The site on the flagellar protein FliJ, from the Bacteroidota/Chlorobiota group, posed a problem of mixed chemistry. Its helices interleave leucines and isoleucines with acidic and basic side chains, so a binder had to cover hydrophobic patches without stranding the charges beside them. All structures and outcomes here were computed, not measured, with each effect inferred by comparing predicted interfaces.

Target sequence: MFNIEEMLDKIEGNTDKIADILACEGRLDIEQIKELSNLYDKRQEMLDGLKEWYKTEEAIEYFKKKENTFEKRITAITDKDKKQLDNIEKRANDLKSKLKEMRKQKSVLIYSKEI

Starting minibinder, 94 residues: MNYKSNSSKKRVKYLVKIGFVSAEEIIEELKELVKKKKQGESLSVGDKFFITLYLTQILRLFLFISNNDDVSEEDKIEAIKFFFEVKKLYKELQ

Predicted structure:
């Protein structure tokens, strides 16, 4: 029932789709945000499924036959997560700059909330 | 005209609060993994699953907060702090 090779393919494809959207320059439009939300929801479901599969006797038997292949694919997935962080960092810095400018102009008296 | 603004804002605030509690838990788990790596221990395949799962949750939270007009400026500032803390910890795991 659970096909590990198909699941790993789906997670890798999901990762690539997320990275492609996040690599677009400029502000993401509403349709891109909707697509990202869906991609992350499906990613969560697939990763939860993979985590549970990892605990099964079926997975233990799989490792006896393909021990290095599985670990390499999981490592490749986690290494791609850095690309997602890098893609979002520009947007986080832009938001940070906008919020800093708004604070400086609007609400000097609230600036002590840092504590 | 937004007829659901007060109810929508309360729902958004609740989701953000839950997301921040989750983000704090994830940051503590990432710190333990960084400590494990600095002590010379190898990260298990299970550790790698958890890292991927944590990043998915944080990225979803950040995208939600940064692109939702009902999220307050204060909560957006906090989400930025969480994002950069996670990025710092992830770089240490590499």
């Amino acid at each position: 029932m659970f096909n590990i090779e198909e699941m790993l393919d789906k997670i890798e494809g999901n990762t690539d789709k997320i990275a492609d959207i996040l690599a677009c320059e400029g502000r993401l439009d509403i349709e891109q945000i909707k697509e990202l939300s869906n991609l992350y929801d499906k990613r969560q479901e697939m990763l939860d499924g993979l985590k549970e599969w990892y605990k099964t006797e079926e997975a233990i038997e799989y490792f006896k036959k393909k021990e290095n292949t599985f670990e390499k694919r999981i490592t490749a997935i986690t290494d791609k997560d850095k690309k997602q962080l890098d893609n979002i960092e520009k947007r986080a810095n832009d938001l940070k700059s906008k919020l800093k400018e708004m604070r400086k102009q609007k609400s000097v008296l609230i600036y002590s909330k840092e504590i | 005209m937004n007829y659901k603004s007060n109810s929508s804002k309360k729902r958004v605030k609740y989701l953000v609060k839950i997301g921040f509690v989750s983000a704090e838990e994830i940051i503590e788990e990432l710190k333990e993994l960084v400590k494990k790596k600095k002590q010379g221990e190898s990260l298990s395949v299970g550790d790698k699953f958890f890292i991927t799962l944590y990043l998915t949750q944080i990225l979803r939270l950040f995208l939600f907060i940064s692109n939702n007009d009902d999220v307050s400026e204060e909560d957006k500032i906090e989400a930025i702090k969480f994002f950069f803390e996670v990025k710092k910890l992830y770089k240490e795991l590499q």

The binder met FliJ through its second and third helices. Every mutation was made in the binder, on the baseline, meaning the best design so far.

## Variant 1: Y90F

Y90F, in helix 3, was disfavored by the calculation. Phenylalanine still lay against target K82 and L85, but could not make the tyrosine's hydrogen bond to the backbone of target T78. The hydroxyl may have been useful at this polar edge, although contacts also changed elsewhere.

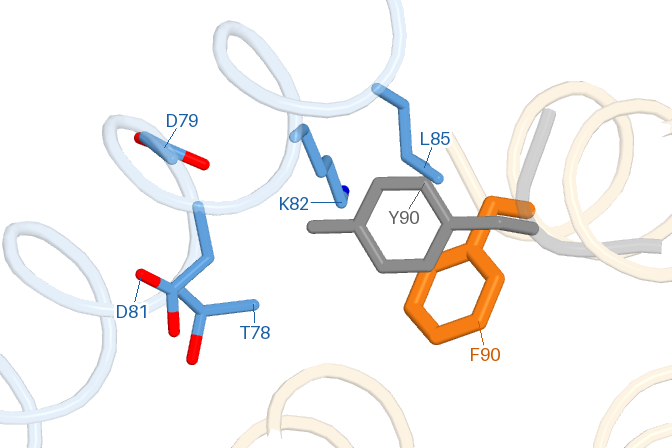
Y90F beside target T78, K82 and L85, with the old side chain gray, the new one orange and the target's residues blue. Dashes in these pictures mark polar contacts in a single prediction; the discussion ignores those that don't recur across predictions.

## Variant 2: T56S

The calculation disfavored T56S, in helix 2. Threonine had rested against target Y40 and R43 and hydrogen-bonded to R43, whereas serine made only a hydrogen bond to target D81. The new bond apparently did not make up for the packing lost with threonine's methyl group.

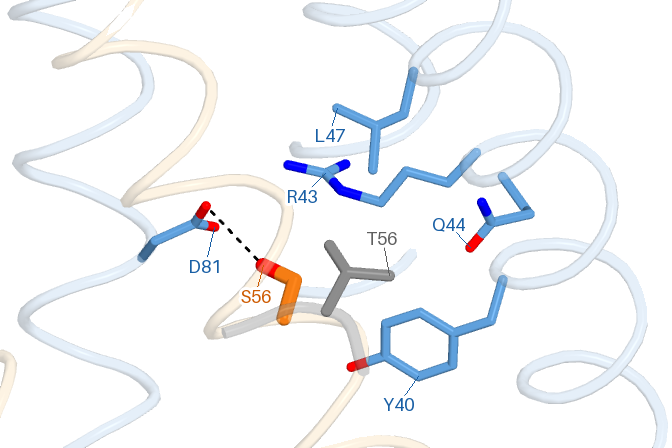
T56S with target Y40, R43 and D81.

## Variant 3: E74D and I80V

Together, E74D and I80V in helix 3 were disfavored. Aspartate formed a salt bridge to target R103, where glutamate had no lasting partner, and valine kept isoleucine's contacts with target L95 and K96. The contacts did not explain the decline, and neither mutation could be singled out.

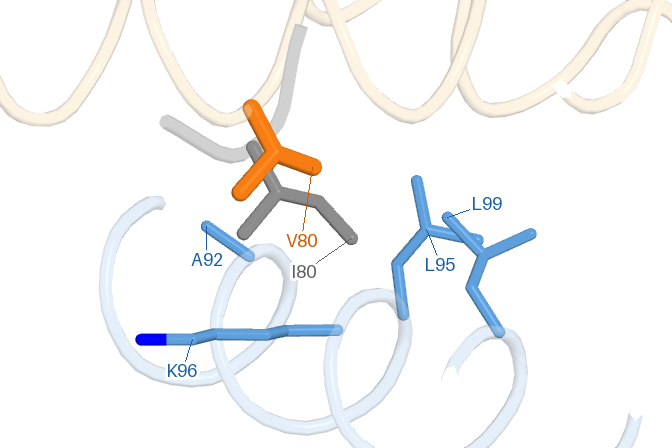
I80V with target L95 and K96.

## Variant 4: R60V and Y90R

R60V with Y90R was strongly disfavored, and the binder could no longer be placed reliably. R60 had lain against target Y40 and paired with D41, while Y90 had engaged target T78, K82 and L85. Losing the charge in helix 2 or the ring in helix 3 could have been responsible.

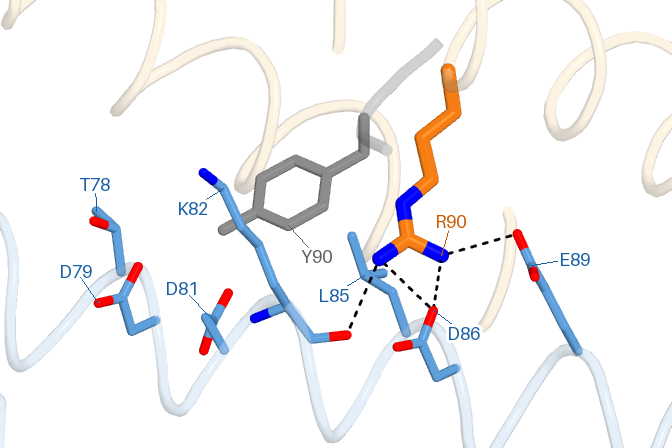
Y90R near target T78, K82 and L85.

## Variant 5: Q57H

The calculation strongly disfavored Q57H, in helix 2. Glutamine had only grazed target Q44, and histidine settled against it, so the contacts offered no clear explanation. A rigid ring may have suited this polar spot less well than a flexible amide.

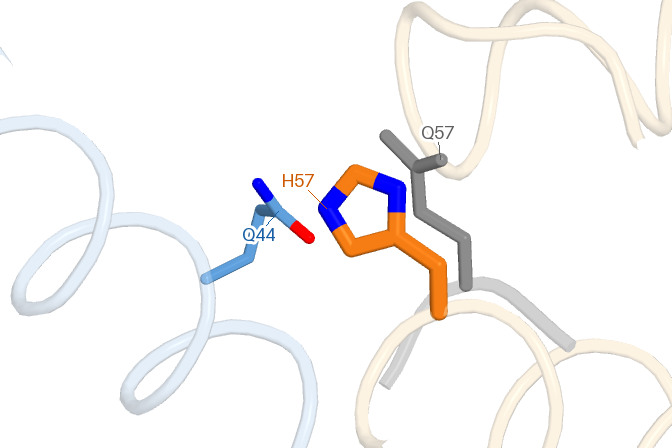
Q57H beside target Q44.

## Variant 6: L53A

L53A, in helix 2, was favored and became the baseline. Leucine had pressed on target Q44 and L47; alanine kept the L47 contact, and its backbone hydrogen-bonded to target R43. The binder shifted, bringing its F49 onto target I77 and its F50 onto target L50 and Y54, while its K48 lost a salt bridge to target E71. Removing bulk probably let the helix seat these aromatic rings better.

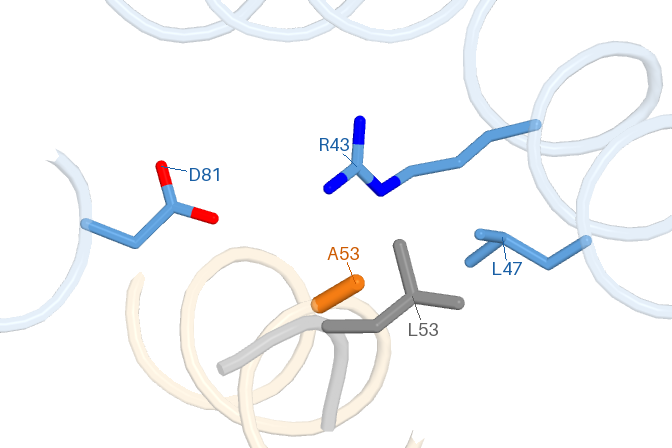
L53A with target R43, L47 and D81, the old binder laid onto the new pose.

## Variant 7: N67A and F83V

The calculation favored N67A with F83V, and both joined L53A in the baseline. In helix 2, asparagine had no persistent contact in the shifted pose, whereas alanine touched target I33 and made a backbone hydrogen bond to R27. In helix 3, valine covered target I88, E89 and A92 as phenylalanine had. Smaller side chains may have allowed a closer fit, but the credit could not be divided.

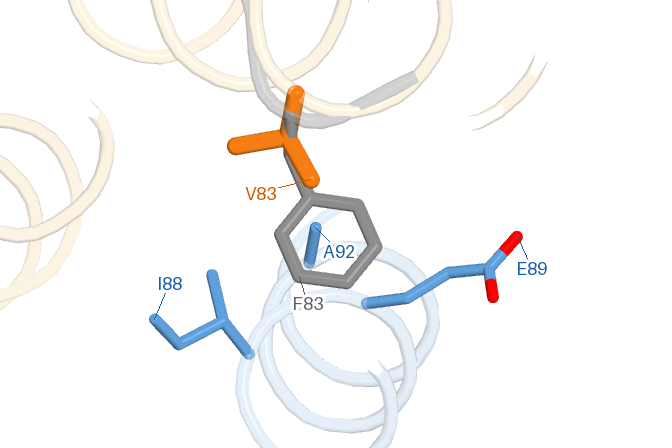
F83V against target I88, E89 and A92.

## Variant 8: Y90F

On the new baseline, Y90F was strongly disfavored. Both rings contacted target K82 and L85, and tyrosine no longer bonded to target T78, so that bond could not account for this result. Far away, binder V45, F49 and F50 each lost a hydrophobic contact, hinting at a change in overall seating.

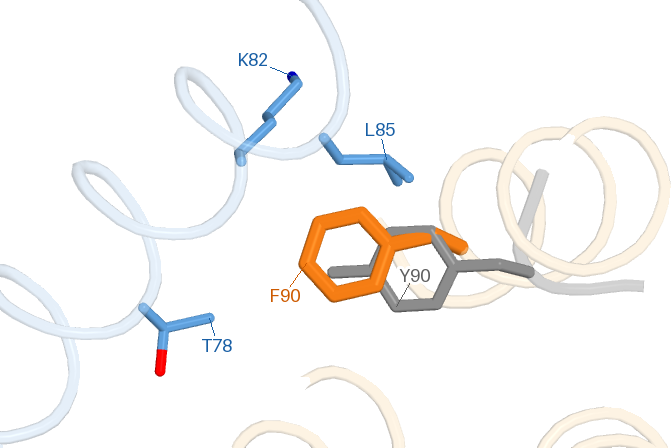
Y90F with target T78, K82 and L85.

## Variant 9: T56S and L59H

Combining T56S and L59H in helix 2 was heavily disfavored. Threonine now lay against target D81, Q84 and L85, of which serine retained only D81. Histidine kept leucine's contact with target I88, reached L22, Y40 and N87, and hydrogen-bonded to R91. Burying a polar ring may have been costly, though the serine alone could have done the damage.

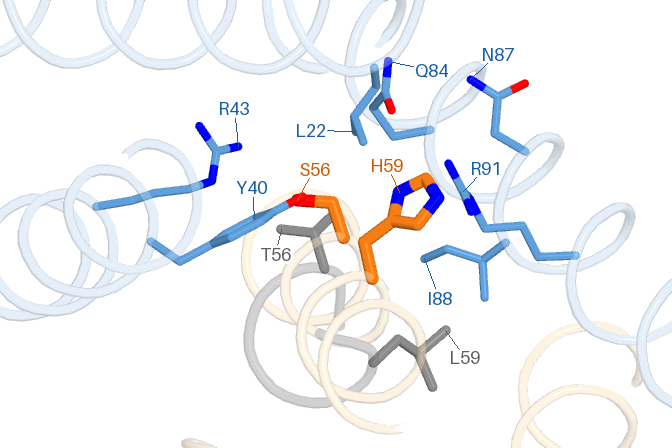
T56S and L59H among target L22, Y40, Q84, I88 and R91.

## Variant 10: I18E

The calculation was indifferent to I18E, and the baseline stood. Neither side chain at this helix 1 position engaged FliJ consistently, which probably explains why a new charge mattered so little.

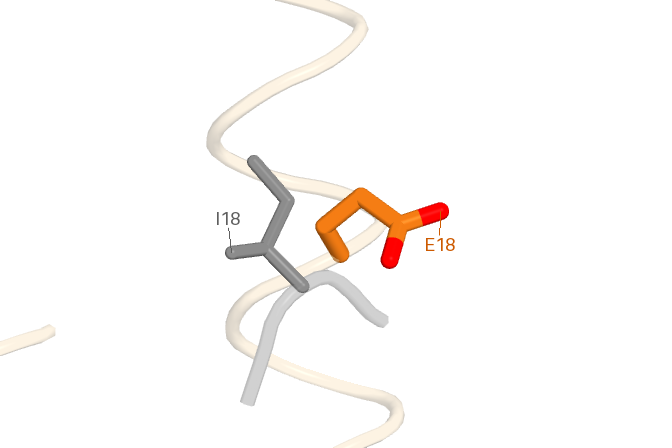
I18E, with no target residue close enough to be drawn.

## Variant 11: V45L and T56S

V45L paired with T56S, both in helix 2, was strongly disfavored. Leucine added target F63 and F70 to valine's contacts with E71 and I74. Serine left target D81, Q84 and L85 for Y40 and a hydrogen bond to R43. Serine again appeared unable to hold threonine's place, although leucine may have shared the blame.

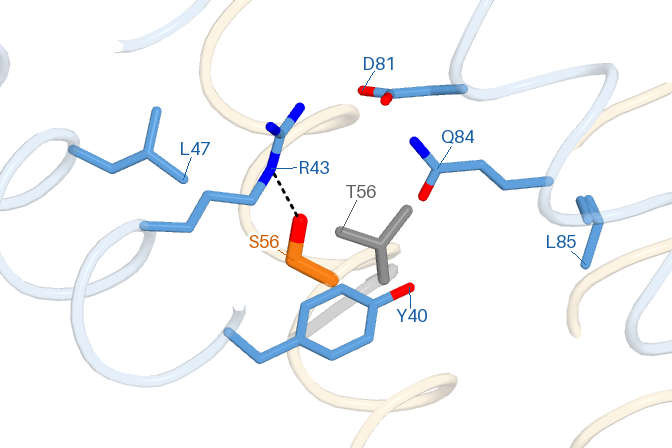
T56S among target Y40, R43, D81, Q84 and L85.

## Variant 12: V45L and E74D

The calculation also came down heavily against V45L with E74D. Leucine reached target F63 and F70 but lost I74, and aspartate again paired with target R103. The binder moved, and its F49 and F50 gave up the contacts gained with L53A. Extra bulk at position 45 may have displaced the helix, but neither mutation was tested alone.

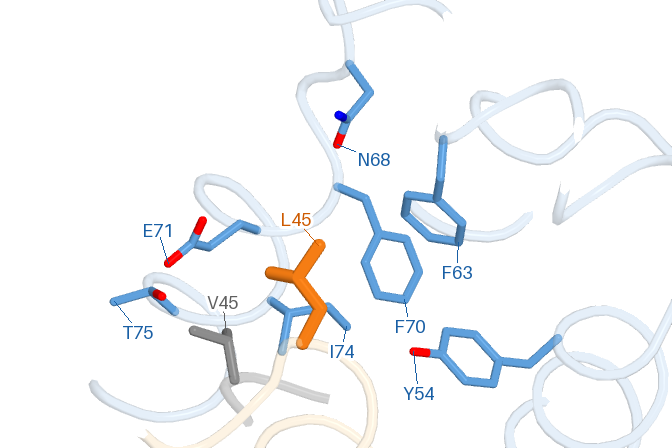
V45L with target F63, F70, E71 and I74.

## Variant 13: Y54R

Y54R, in helix 2, was disfavored. The binder's tyrosine had lain against target L47 and K51, hydrogen-bonding to the D48 side chain and the backbone of L47 and D48. Arginine merely brushed target Q44. Its charge apparently could not replace a ring that both packed and positioned a hydroxyl.

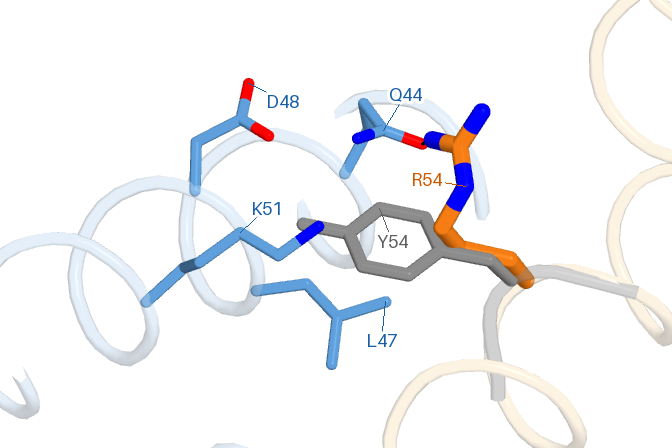
Y54R near target Q44, L47, D48 and K51.

## Variant 14: Y54M and L55Y

The neighboring mutations Y54M and L55Y were strongly disfavored. Methionine kept none of tyrosine's contacts. The new Y55 retained leucine's contact with target L85 and hydrogen-bonded to E89, but binder T56 came away from target D81 and Q84. Losing the ring at 54 plausibly contributed, as might crowding at 55.

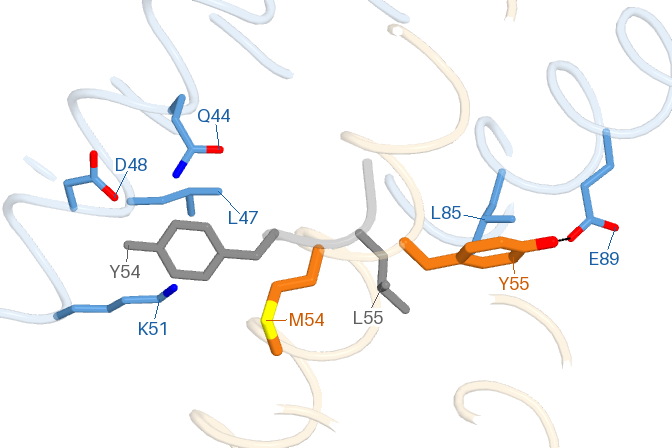
Y54M and L55Y with target L47, D48, K51, L85 and E89.

## Variant 15: T56V

T56V was neither favored nor disfavored, and was not carried forward. Valine, nearly identical to threonine in shape, kept the contacts with target D81, Q84 and L85. Taken with the serine variants, this suggested that the branched shape mattered more than the hydroxyl.

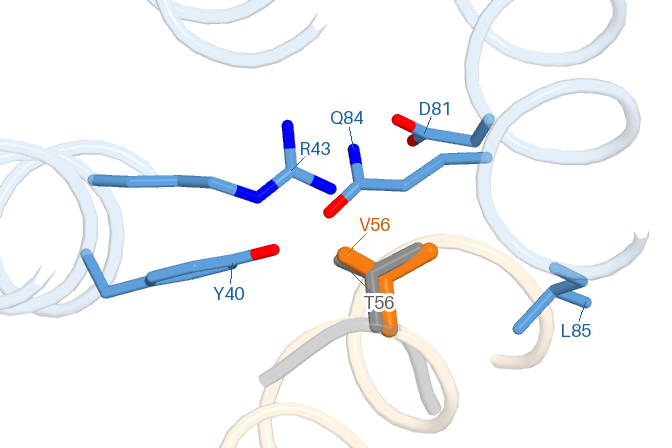
T56V against target D81, Q84 and L85.

## Variant 16: V83I

The calculation strongly disfavored V83I. Valine had fitted against target I88, E89 and A92, whereas isoleucine only skimmed A92, and binder F50, T52 and Y54 each lost a contact. Since the larger phenylalanine had once reached all three residues, shape seemed a likelier cause than size alone.

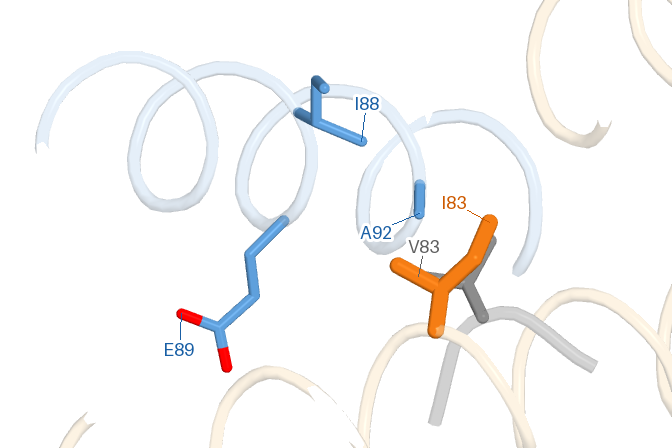
V83I with target I88, E89 and A92.

## What the predictions favor

The best design was variant 7, carrying L53A, N67A and F83V. The calculation strongly favored it over the start and predicted its interface with confidence.

Final sequence: MNYKSNSSKKRVKYLVKIGFVSAEEIIEELKELVKKKKQGESLSVGDKFFITAYLTQILRLFLFISANDDVSEEDKIEAIKFVFEVKKLYKELQ

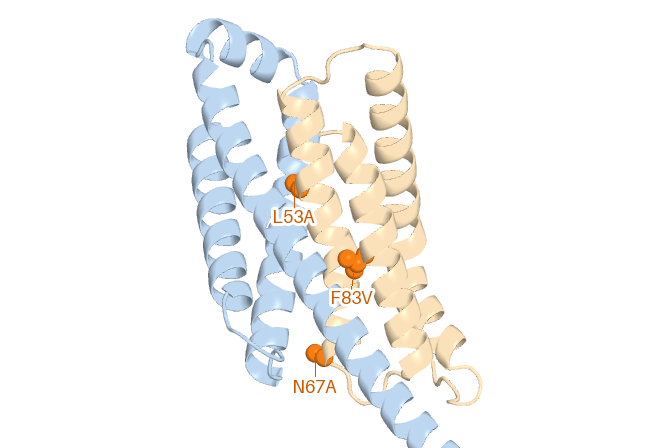
The final complex, with the target pale blue, the binder pale orange and the side chains that differ from the start as orange spheres.

In the model, hydrophobic side chains carried much of the interface. Binder F49 and F50 covered the patch around target L50 and I74, while L59, F62, L63 and V83 gathered around target I88. Salt bridges flanked them, from binder D69 to target R27, E73 to R103, and K87 to D86 and E89.

The predictions favored a small residue at binder position 53, a branched threonine or valine at 56, glutamine over histidine at 57, and tyrosine at 54 and 90. Valine at 83 was preferred to isoleucine, and alanine at 67 belonged to a favored pair. They argued against serine at 56 and, less certainly because the mutations came in pairs, against leucine at 45, tyrosine at 55, histidine at 59, valine at 60, aspartate at 74 and valine at 80. Extra local contacts often accompanied a poorer result, so the predictions favored side chains that let both helices stay seated along FliJ.